# Reading a Nanobody Interface, Replacement by Replacement

The target is an immunity protein TriTu family protein from Myxococcaceae.

Target sequence: MRTGILEAFHRWFSECGARLASPGVSIEFREVTNGDPRSARIDLESDSKLGRATVWETGLCDLELLDVETQEPLLYRHHEQLTPARLAAVLDEFAGHFGHPA

Starting nanobody, numbered sequentially along the chain: EVQLVESGGGLVQPGGSLRLSCAASGYTFSLNNMGWYRQAPGKGREFVAAIRYNGRTYYADSVKGRFTISRDNSKNTVYLQMNSLRAEDTAVYYCAASSDDSIIIKYWGQGTQVTVSS

Here is the predicted structure of the unmutated complex.
């Protein structure tokens, strides 16, 4: 089965991303089905950071990180033409902002 | 294209209350962040309060317990209830919003003046 990029995003979340739902980190995964192109996103929040990774079915991805207390942007990264393998690597790197308190 | 319009500012005595409103037009937001910032004369713009699409709220330490942010997505509107106002709350208050595909503020209102004076 050839997997679309949004299906790859769902798979990443189910296999690796869900472990980010540890104490002190909240996670929401949400698909936007009424968009053209369709998209999905994960929102992550710790006591210090708010993050969003948005993936469109076209292979575009935006990564955003924001300081919770000041609401200032800490990171913006745009990716294009992502394959499923590249998406997983990009999401793993992004999730590292929330998964490594030690 | 997207416009944020604040209302509800005015002159009030210390200890009083005001309720600010901010109506968005040109797009109906459902997955964005909205908030309030303020700028006093001679100072930089500072964060006051923010609310996410899912209802989670954030406040600057200086306003915690006195101000309450809320939103009504059906009206595309965000509110700031300001209680126990102090002279140091005097500022122009700006509504702010991200787009639905971002958590970073992109749109700003023109501001509404709040003056707290005895």

Every structure here, and every gain, loss or neutral result, was computed rather than measured.

## The CDR3 tip and the CDR2 face

The first mutant was S102K/I103D, in CDR3. What it was predicted to do to binding was weaken it, by a wide margin. In the parent sequence, the binder's Ser102 hydrogen-bonded to target Glu64, while Ile103 packed against target Leu50 and Leu66. The model found no reliable placement for the mutant. Asp103 would probably have put a negative charge among nonpolar side chains and close to Glu64. The parent sequence stayed as it was.

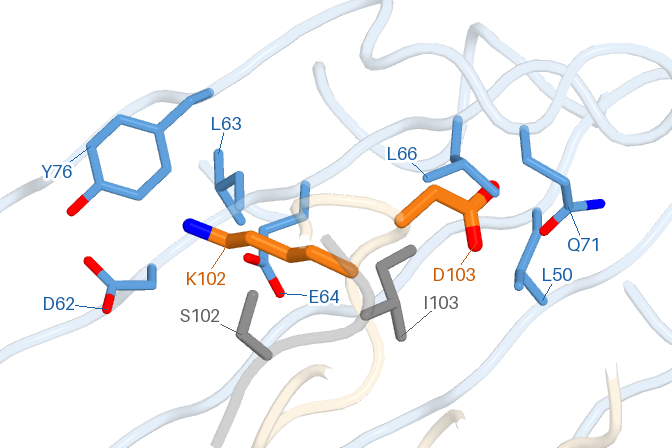
S102K and I103D laid onto the earlier design's pose, with the old side chains in gray, the new ones in orange and target residues including Leu50, Glu64 and Leu66 in blue. These views use one predicted model apiece and draw its polar contacts as dashes; a bond that most other predictions lack is treated as absent in the text.

Next came R52Q/R56Y/D100S, spanning CDR2 and CDR3. Against the target, it made for a much worse binder, according to the predictions. Binder Arg52 had formed salt bridges with target Asp43 and Glu45, and Arg56 had formed another with Glu45. Asp100 had contributed backbone hydrogen bonds to target Arg41 and Arg52. No dependable pose emerged for the mutant, perhaps because both positive charges facing the acidic pair were gone. It was not carried forward.

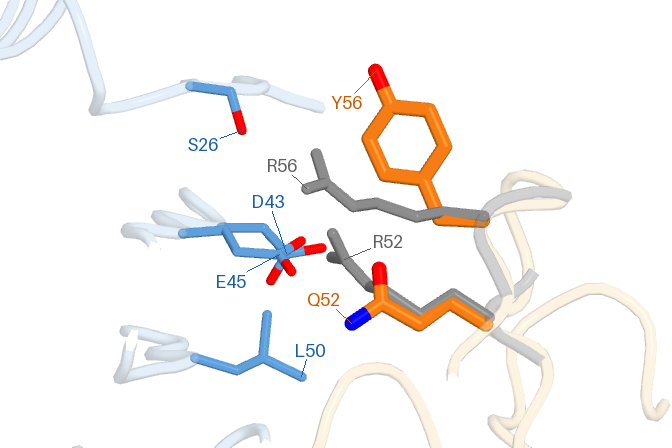
R52Q and R56Y laid onto the earlier design's pose, with target Ser26, Asp43, Glu45 and Leu50.

D100Q/D101Q changed two neighboring CDR3 acids. Its computed annotation was affinity-reducing, a plain loss. Asp100's backbone hydrogen bonds to target Arg41 and Arg52 disappeared, and Asp101 lost its packing on target Trp56. Both new glutamines made only marginal contacts, and binder Leu31 and Ala50 lost contacts too. Removing two negative charges near target arginines may have contributed. The parent sequence was kept.

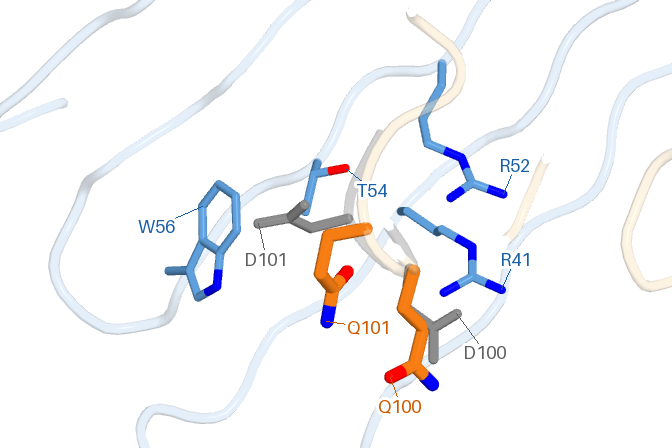
D100Q and D101Q beside target Arg41, Arg52, Thr54 and Trp56.

Y53T/Y58K replaced two CDR2 tyrosines. Against the target, this form was predicted to perform far worse than the parent sequence. Tyr53 had hydrogen-bonded to target Glu28 and Asp43; Tyr58 had hydrogen-bonded to Glu45 and packed on Glu45 and Val68. The mutant could not be placed with confidence. Lys58 offered a charge suited to Glu45, but the loss of two aromatic rings was probably costly. The parent sequence remained in place.

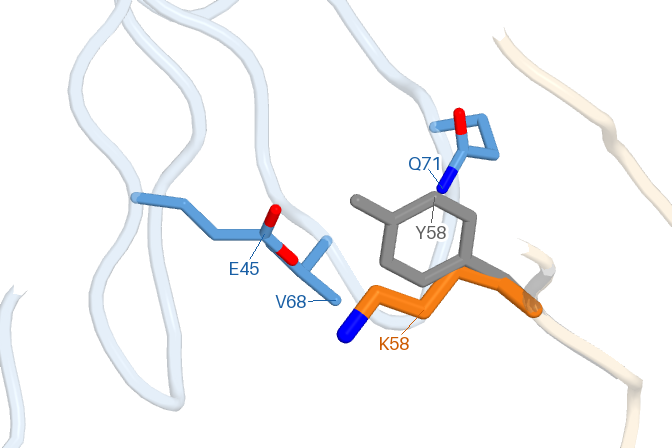
Y58K laid onto the earlier design's pose, near target Glu45, Val68 and Gln71.

## Where CDR1 meets CDR3

N33D/D100Q/D101Q combined the earlier glutamine pair with a CDR1 replacement. What it was predicted to do to binding was strengthen it, and it became the new parent sequence. Asn33 had only grazed target Leu50, whereas Asp33 formed a salt bridge with target Arg52. Gln100 now hydrogen-bonded to Thr33 and packed on Val32, and Gln101 packed on Val32, Thr54 and Trp56. Since the glutamine pair alone had been predicted to weaken binding, N33D made the difference in this setting, probably by supplying a negative charge for Arg52.

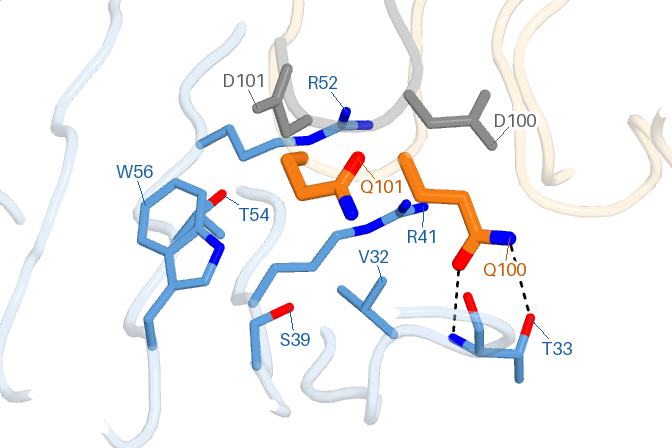
D100Q and D101Q from the triple mutant, with target Val32, Thr33, Arg41, Arg52, Thr54 and Trp56.

R52Y/I103F paired a CDR2 replacement with one in CDR3. Against the target, it made for a worse binder in the model. Tyr52 still packed on target Leu50 and gained a hydrogen bond to Gln71, but lost Arg52's salt bridges with Asp43 and Glu45. Phe103 kept its predecessor's contacts with Leu50, Glu64 and Leu66. The contacts therefore point toward the missing positive charge at position 52, though the pair was not separated. The parent sequence held.

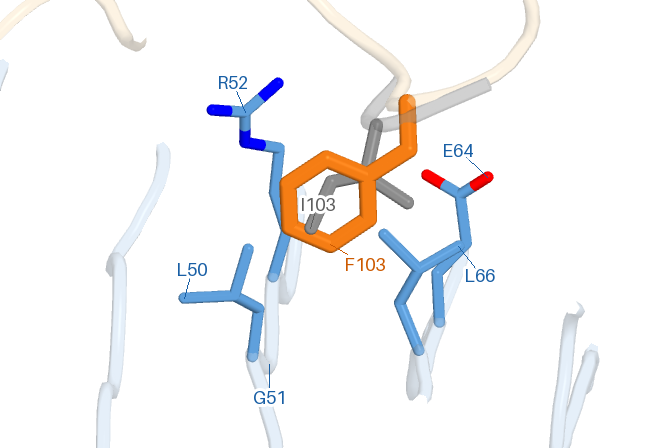
I103F beside target Leu50, Gly51, Arg52, Glu64 and Leu66.

Y27V/R52Y tried the same CDR2 replacement with a different partner. Its computed annotation was strongly affinity-reducing. Tyr52 again gave up the salt bridges with target Asp43 and Glu45 while hydrogen-bonding to Gln71. In CDR1, Tyr27 had packed on target Asn34, and the smaller Val27 made no lasting contact. Lost charge pairing and lost side-chain size may both have mattered. The mutant was set aside.

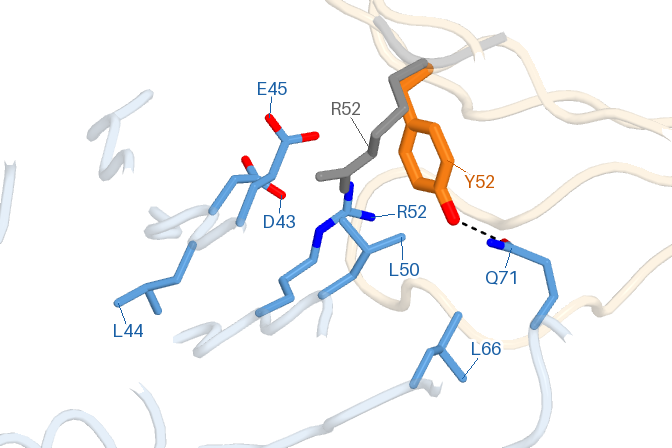
R52Y among target residues including Asp43, Glu45, Leu50 and Gln71.

S99N/S102G/I103R altered three CDR3 positions. Against the target, this form was predicted to perform far worse than the parent sequence. Ser99 and Ser102 had made backbone hydrogen bonds to target Arg52, Ser102 had also bonded to Glu64, and Ile103 had packed on Leu50 and Leu66. No trustworthy pose was obtained. A likely problem was Arg103's positive charge in a largely nonpolar spot, although the three effects cannot be separated. The parent sequence did not change.

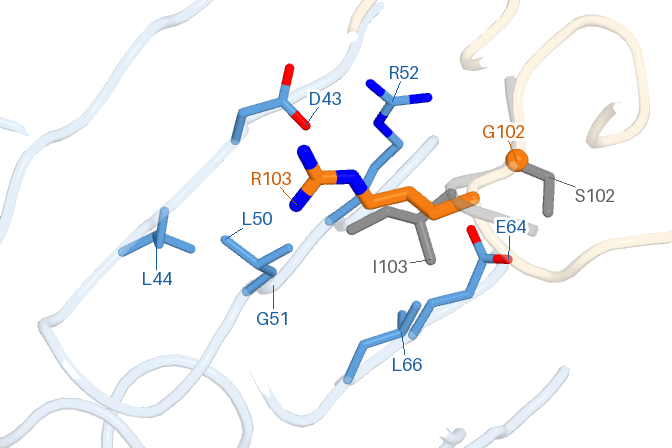
S102G and I103R laid out with target residues including Leu50, Arg52, Glu64 and Leu66.

## The CDR2 turn and its neighbors

T28S/Y53F made one replacement in CDR1 and one in CDR2. What it was predicted to do to binding was strengthen it, and it was carried forward. Neither Thr28 nor Ser28 had a steady target contact. Phe53 lost Tyr53's hydrogen bond to target Glu28 but still packed on Glu28 and Asp43. Binder Asn54 gained a hydrogen bond to Glu28, and both CDR3 glutamines gained bonds to the backbone of target Asn34. The aromatic ring may matter more here than the hydroxyl, but the two replacements were not tested apart.

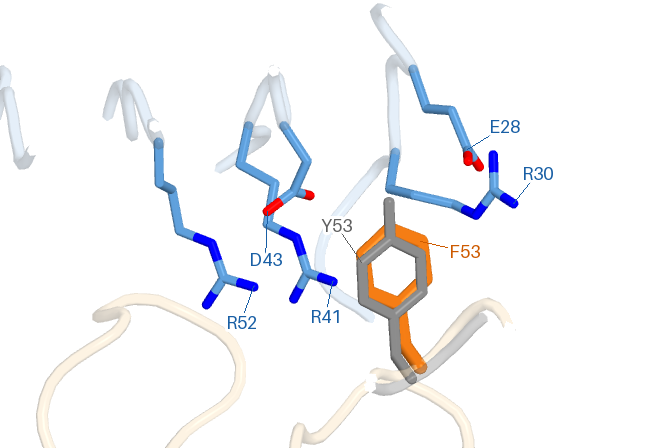
Y53F with target Glu28, Arg30, Arg41, Asp43 and Arg52.

Y27W/N54D again touched CDR1 and CDR2. Against the target, it made for a much worse binder, by the model's estimate. Asn54 had hydrogen-bonded to target Glu28 and Glu45; Asp54 lost both bonds and sat close to Glu28. Trp27 made no steady contact, and binder Leu31 lost several. New contacts from Arg52, Phe53 and Tyr58 did not make up for this, and repulsion between like charges at Asp54 is a plausible reason. The parent sequence stood.

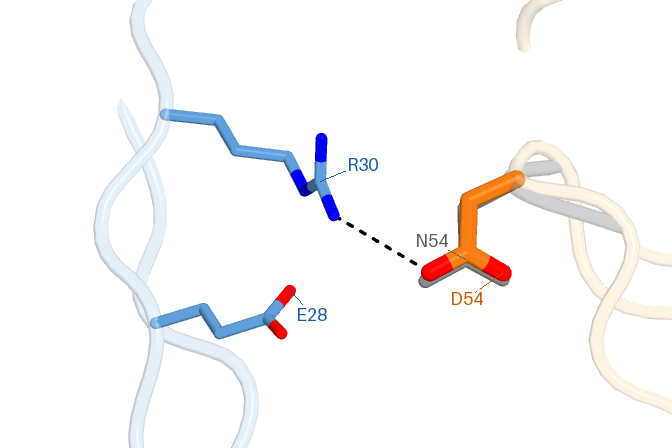
N54D near target Glu28 and Arg30, with the old binder laid onto the new pose.

A50V/R56K brought two CDR2 replacements. Its computed annotation was affinity-enhancing, and it became the parent sequence. Val50 only brushed target Gln71, where Ala50 had made no steady contact. Lys56 still packed on target Glu45, though without Arg56's salt bridge. These contacts do not explain the gain. At most, they show that a positively charged residue still faced Glu45.

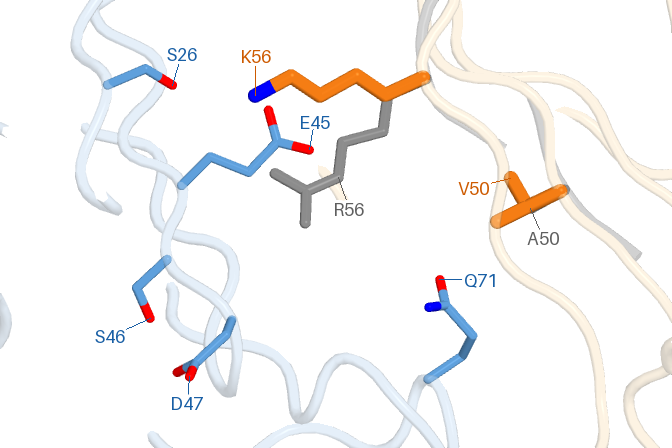
A50V and R56K beside target residues including Glu45 and Gln71.

## CDR3 and its supports

S99P/S102R went into CDR3. Against the target, this form was predicted to perform far worse than the parent sequence. Arg102 did gain a salt bridge with target Glu64 and packed on Asp62 and Tyr76. However, Ser102's backbone hydrogen bond to target Arg52 was lost, as were Ser99's slight contact with Arg52 and binder Arg52's salt bridge with Glu45. The bulkier arginine may have cost more nearby than its charge returned. The mutant was dropped.

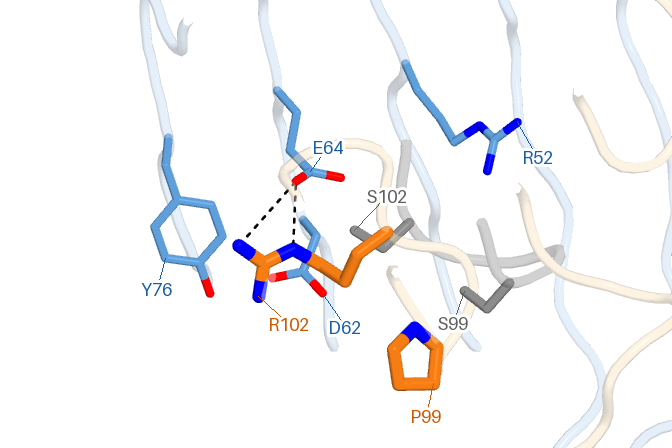
S99P and S102R with target Arg52, Asp62, Glu64 and Tyr76.

D33K/I103A joined CDR1 and CDR3 replacements. What it was predicted to do to binding was weaken it severely. Asp33 had been paired with target Arg52, and Ile103 had packed on Leu50, Arg52, Glu64 and Leu66. The model gave no pose to rely on. Lys33 would probably have set positive against positive, while Ala103 offered much less nonpolar surface. The parent sequence was retained.

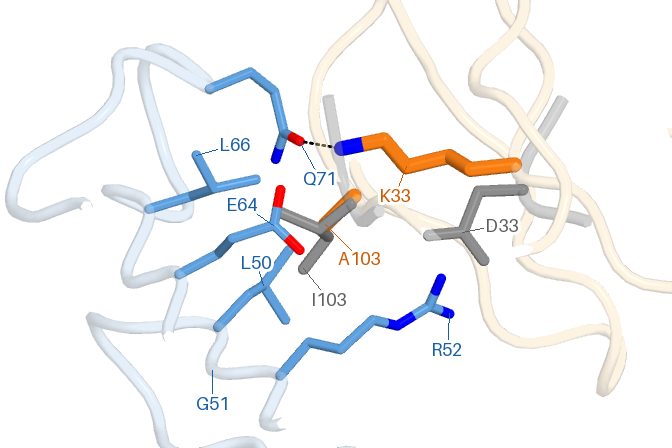
D33K and I103A with target residues including Leu50, Arg52, Glu64 and Leu66.

Y58M/Q100S changed CDR2 and CDR3 together. Against the target, it made for a much worse binder in the calculations. Met58 kept Tyr58's packing on target Leu50 and Val68 but not its hydrogen bond to Glu45. Ser100 kept only the backbone bond to Arg41, losing Gln100's packing on Val32 and its bonds to Thr33 and Asn34. Less polar reach at both positions is a reasonable explanation. The parent sequence was unchanged.

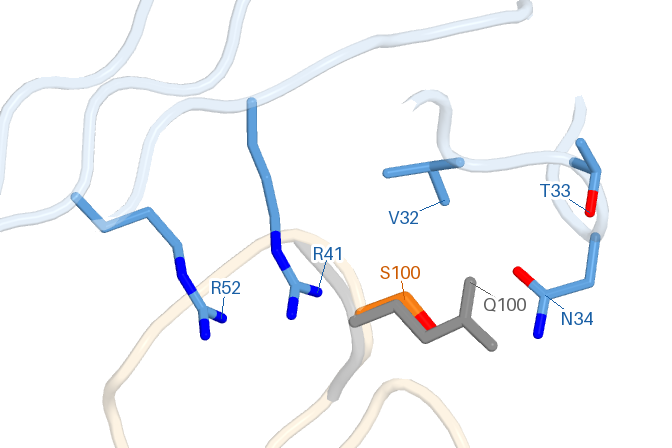
Q100S beside target Val32, Thr33, Asn34, Arg41 and Arg52.

Q100Y/Q101E returned to the CDR3 glutamines. Its computed annotation was strongly affinity-reducing. Tyr100 still packed on target Val32, and Glu101 kept its backbone bond to Thr54 and its packing on Trp56. The side-chain hydrogen bonds to target Thr33 and Asn34 were lost, probably because neither newcomer carries glutamine's amide. The parent sequence remained.

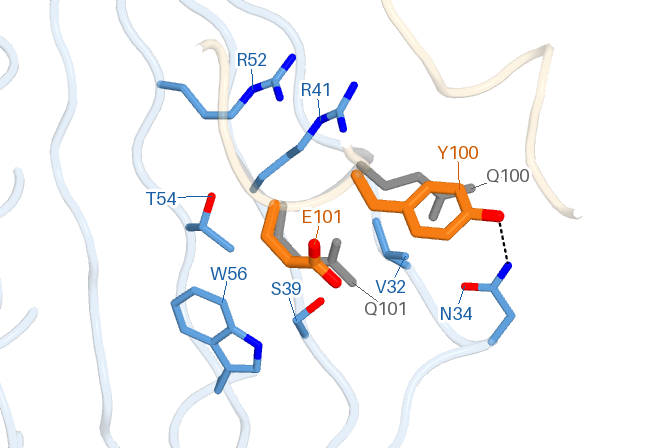
Q100Y and Q101E with target residues including Val32, Asn34, Arg41, Thr54 and Trp56.

V50M/I103E paired CDR2 with CDR3. Against the target, this form was predicted to perform far worse than the parent sequence. Met50 made only faint contacts. Glu103 gained a salt bridge with target Arg52 and kept its packing on Leu66, but lost Leu50, while Asp33 lost its own salt bridge with Arg52. Placing another acid near Glu64 was probably unfavorable too. The mutant was not adopted.

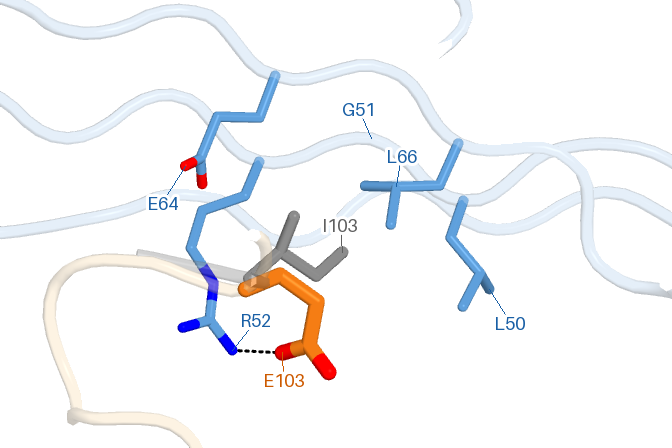
I103E beside target Leu50, Gly51, Arg52, Glu64 and Leu66.

The best design overall was therefore the A50V/R56K mutant, which also carried T28S, N33D, Y53F, D100Q and D101Q. It was predicted to bind far better than the starting nanobody.

Final design: EVQLVESGGGLVQPGGSLRLSCAASGYSFSLNDMGWYRQAPGKGREFVAVIRFNGKTYYADSVKGRFTISRDNSKNTVYLQMNSLRAEDTAVYYCAASSQQSIIIKYWGQGTQVTVSS

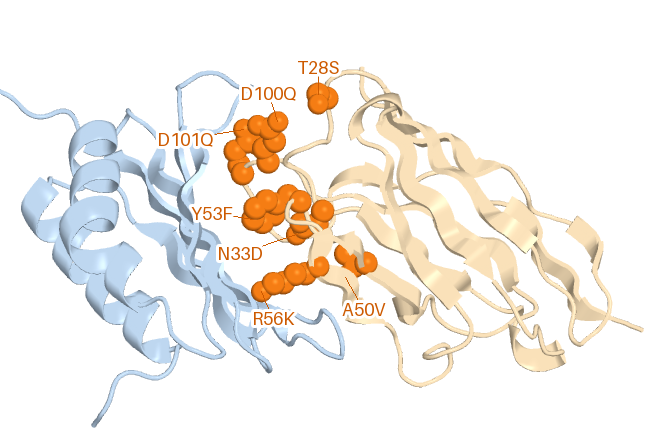
The whole final complex, with the target in pale blue, the binder in pale orange and the side chains that differ from the start as orange spheres.

## What this target wants from a binder

The predictions favor a binder that matches charge with care. Target Asp43 and Glu45 call for positive side chains: arginine at position 52, and arginine or lysine at 56. Target Arg52 favors an acid at position 33. Asparagine suits position 54, where aspartate, tested alongside Y27W, came too close to Glu28.

Position 103 is best kept nonpolar and reasonably large. Isoleucine served throughout, and every mutant with a charged residue or alanine there fared far worse, though always alongside other replacements. Phenylalanine kept the contacts, but its own effect remains unresolved. Serine at 102 is the safer choice, since its replacements also came only in losing combinations.

An aromatic residue looks useful at 53, and tyrosine at 58, where it both packs and hydrogen-bonds. Glutamines at 100 and 101 suit the stretch from Val32 to Asn34, but the predictions favored them only once Asp33 was present. The main things to avoid are acids near Glu28 or Glu64, charges in the pocket around Leu50 and Leu66, and the loss of positive charge opposite Asp43 and Glu45.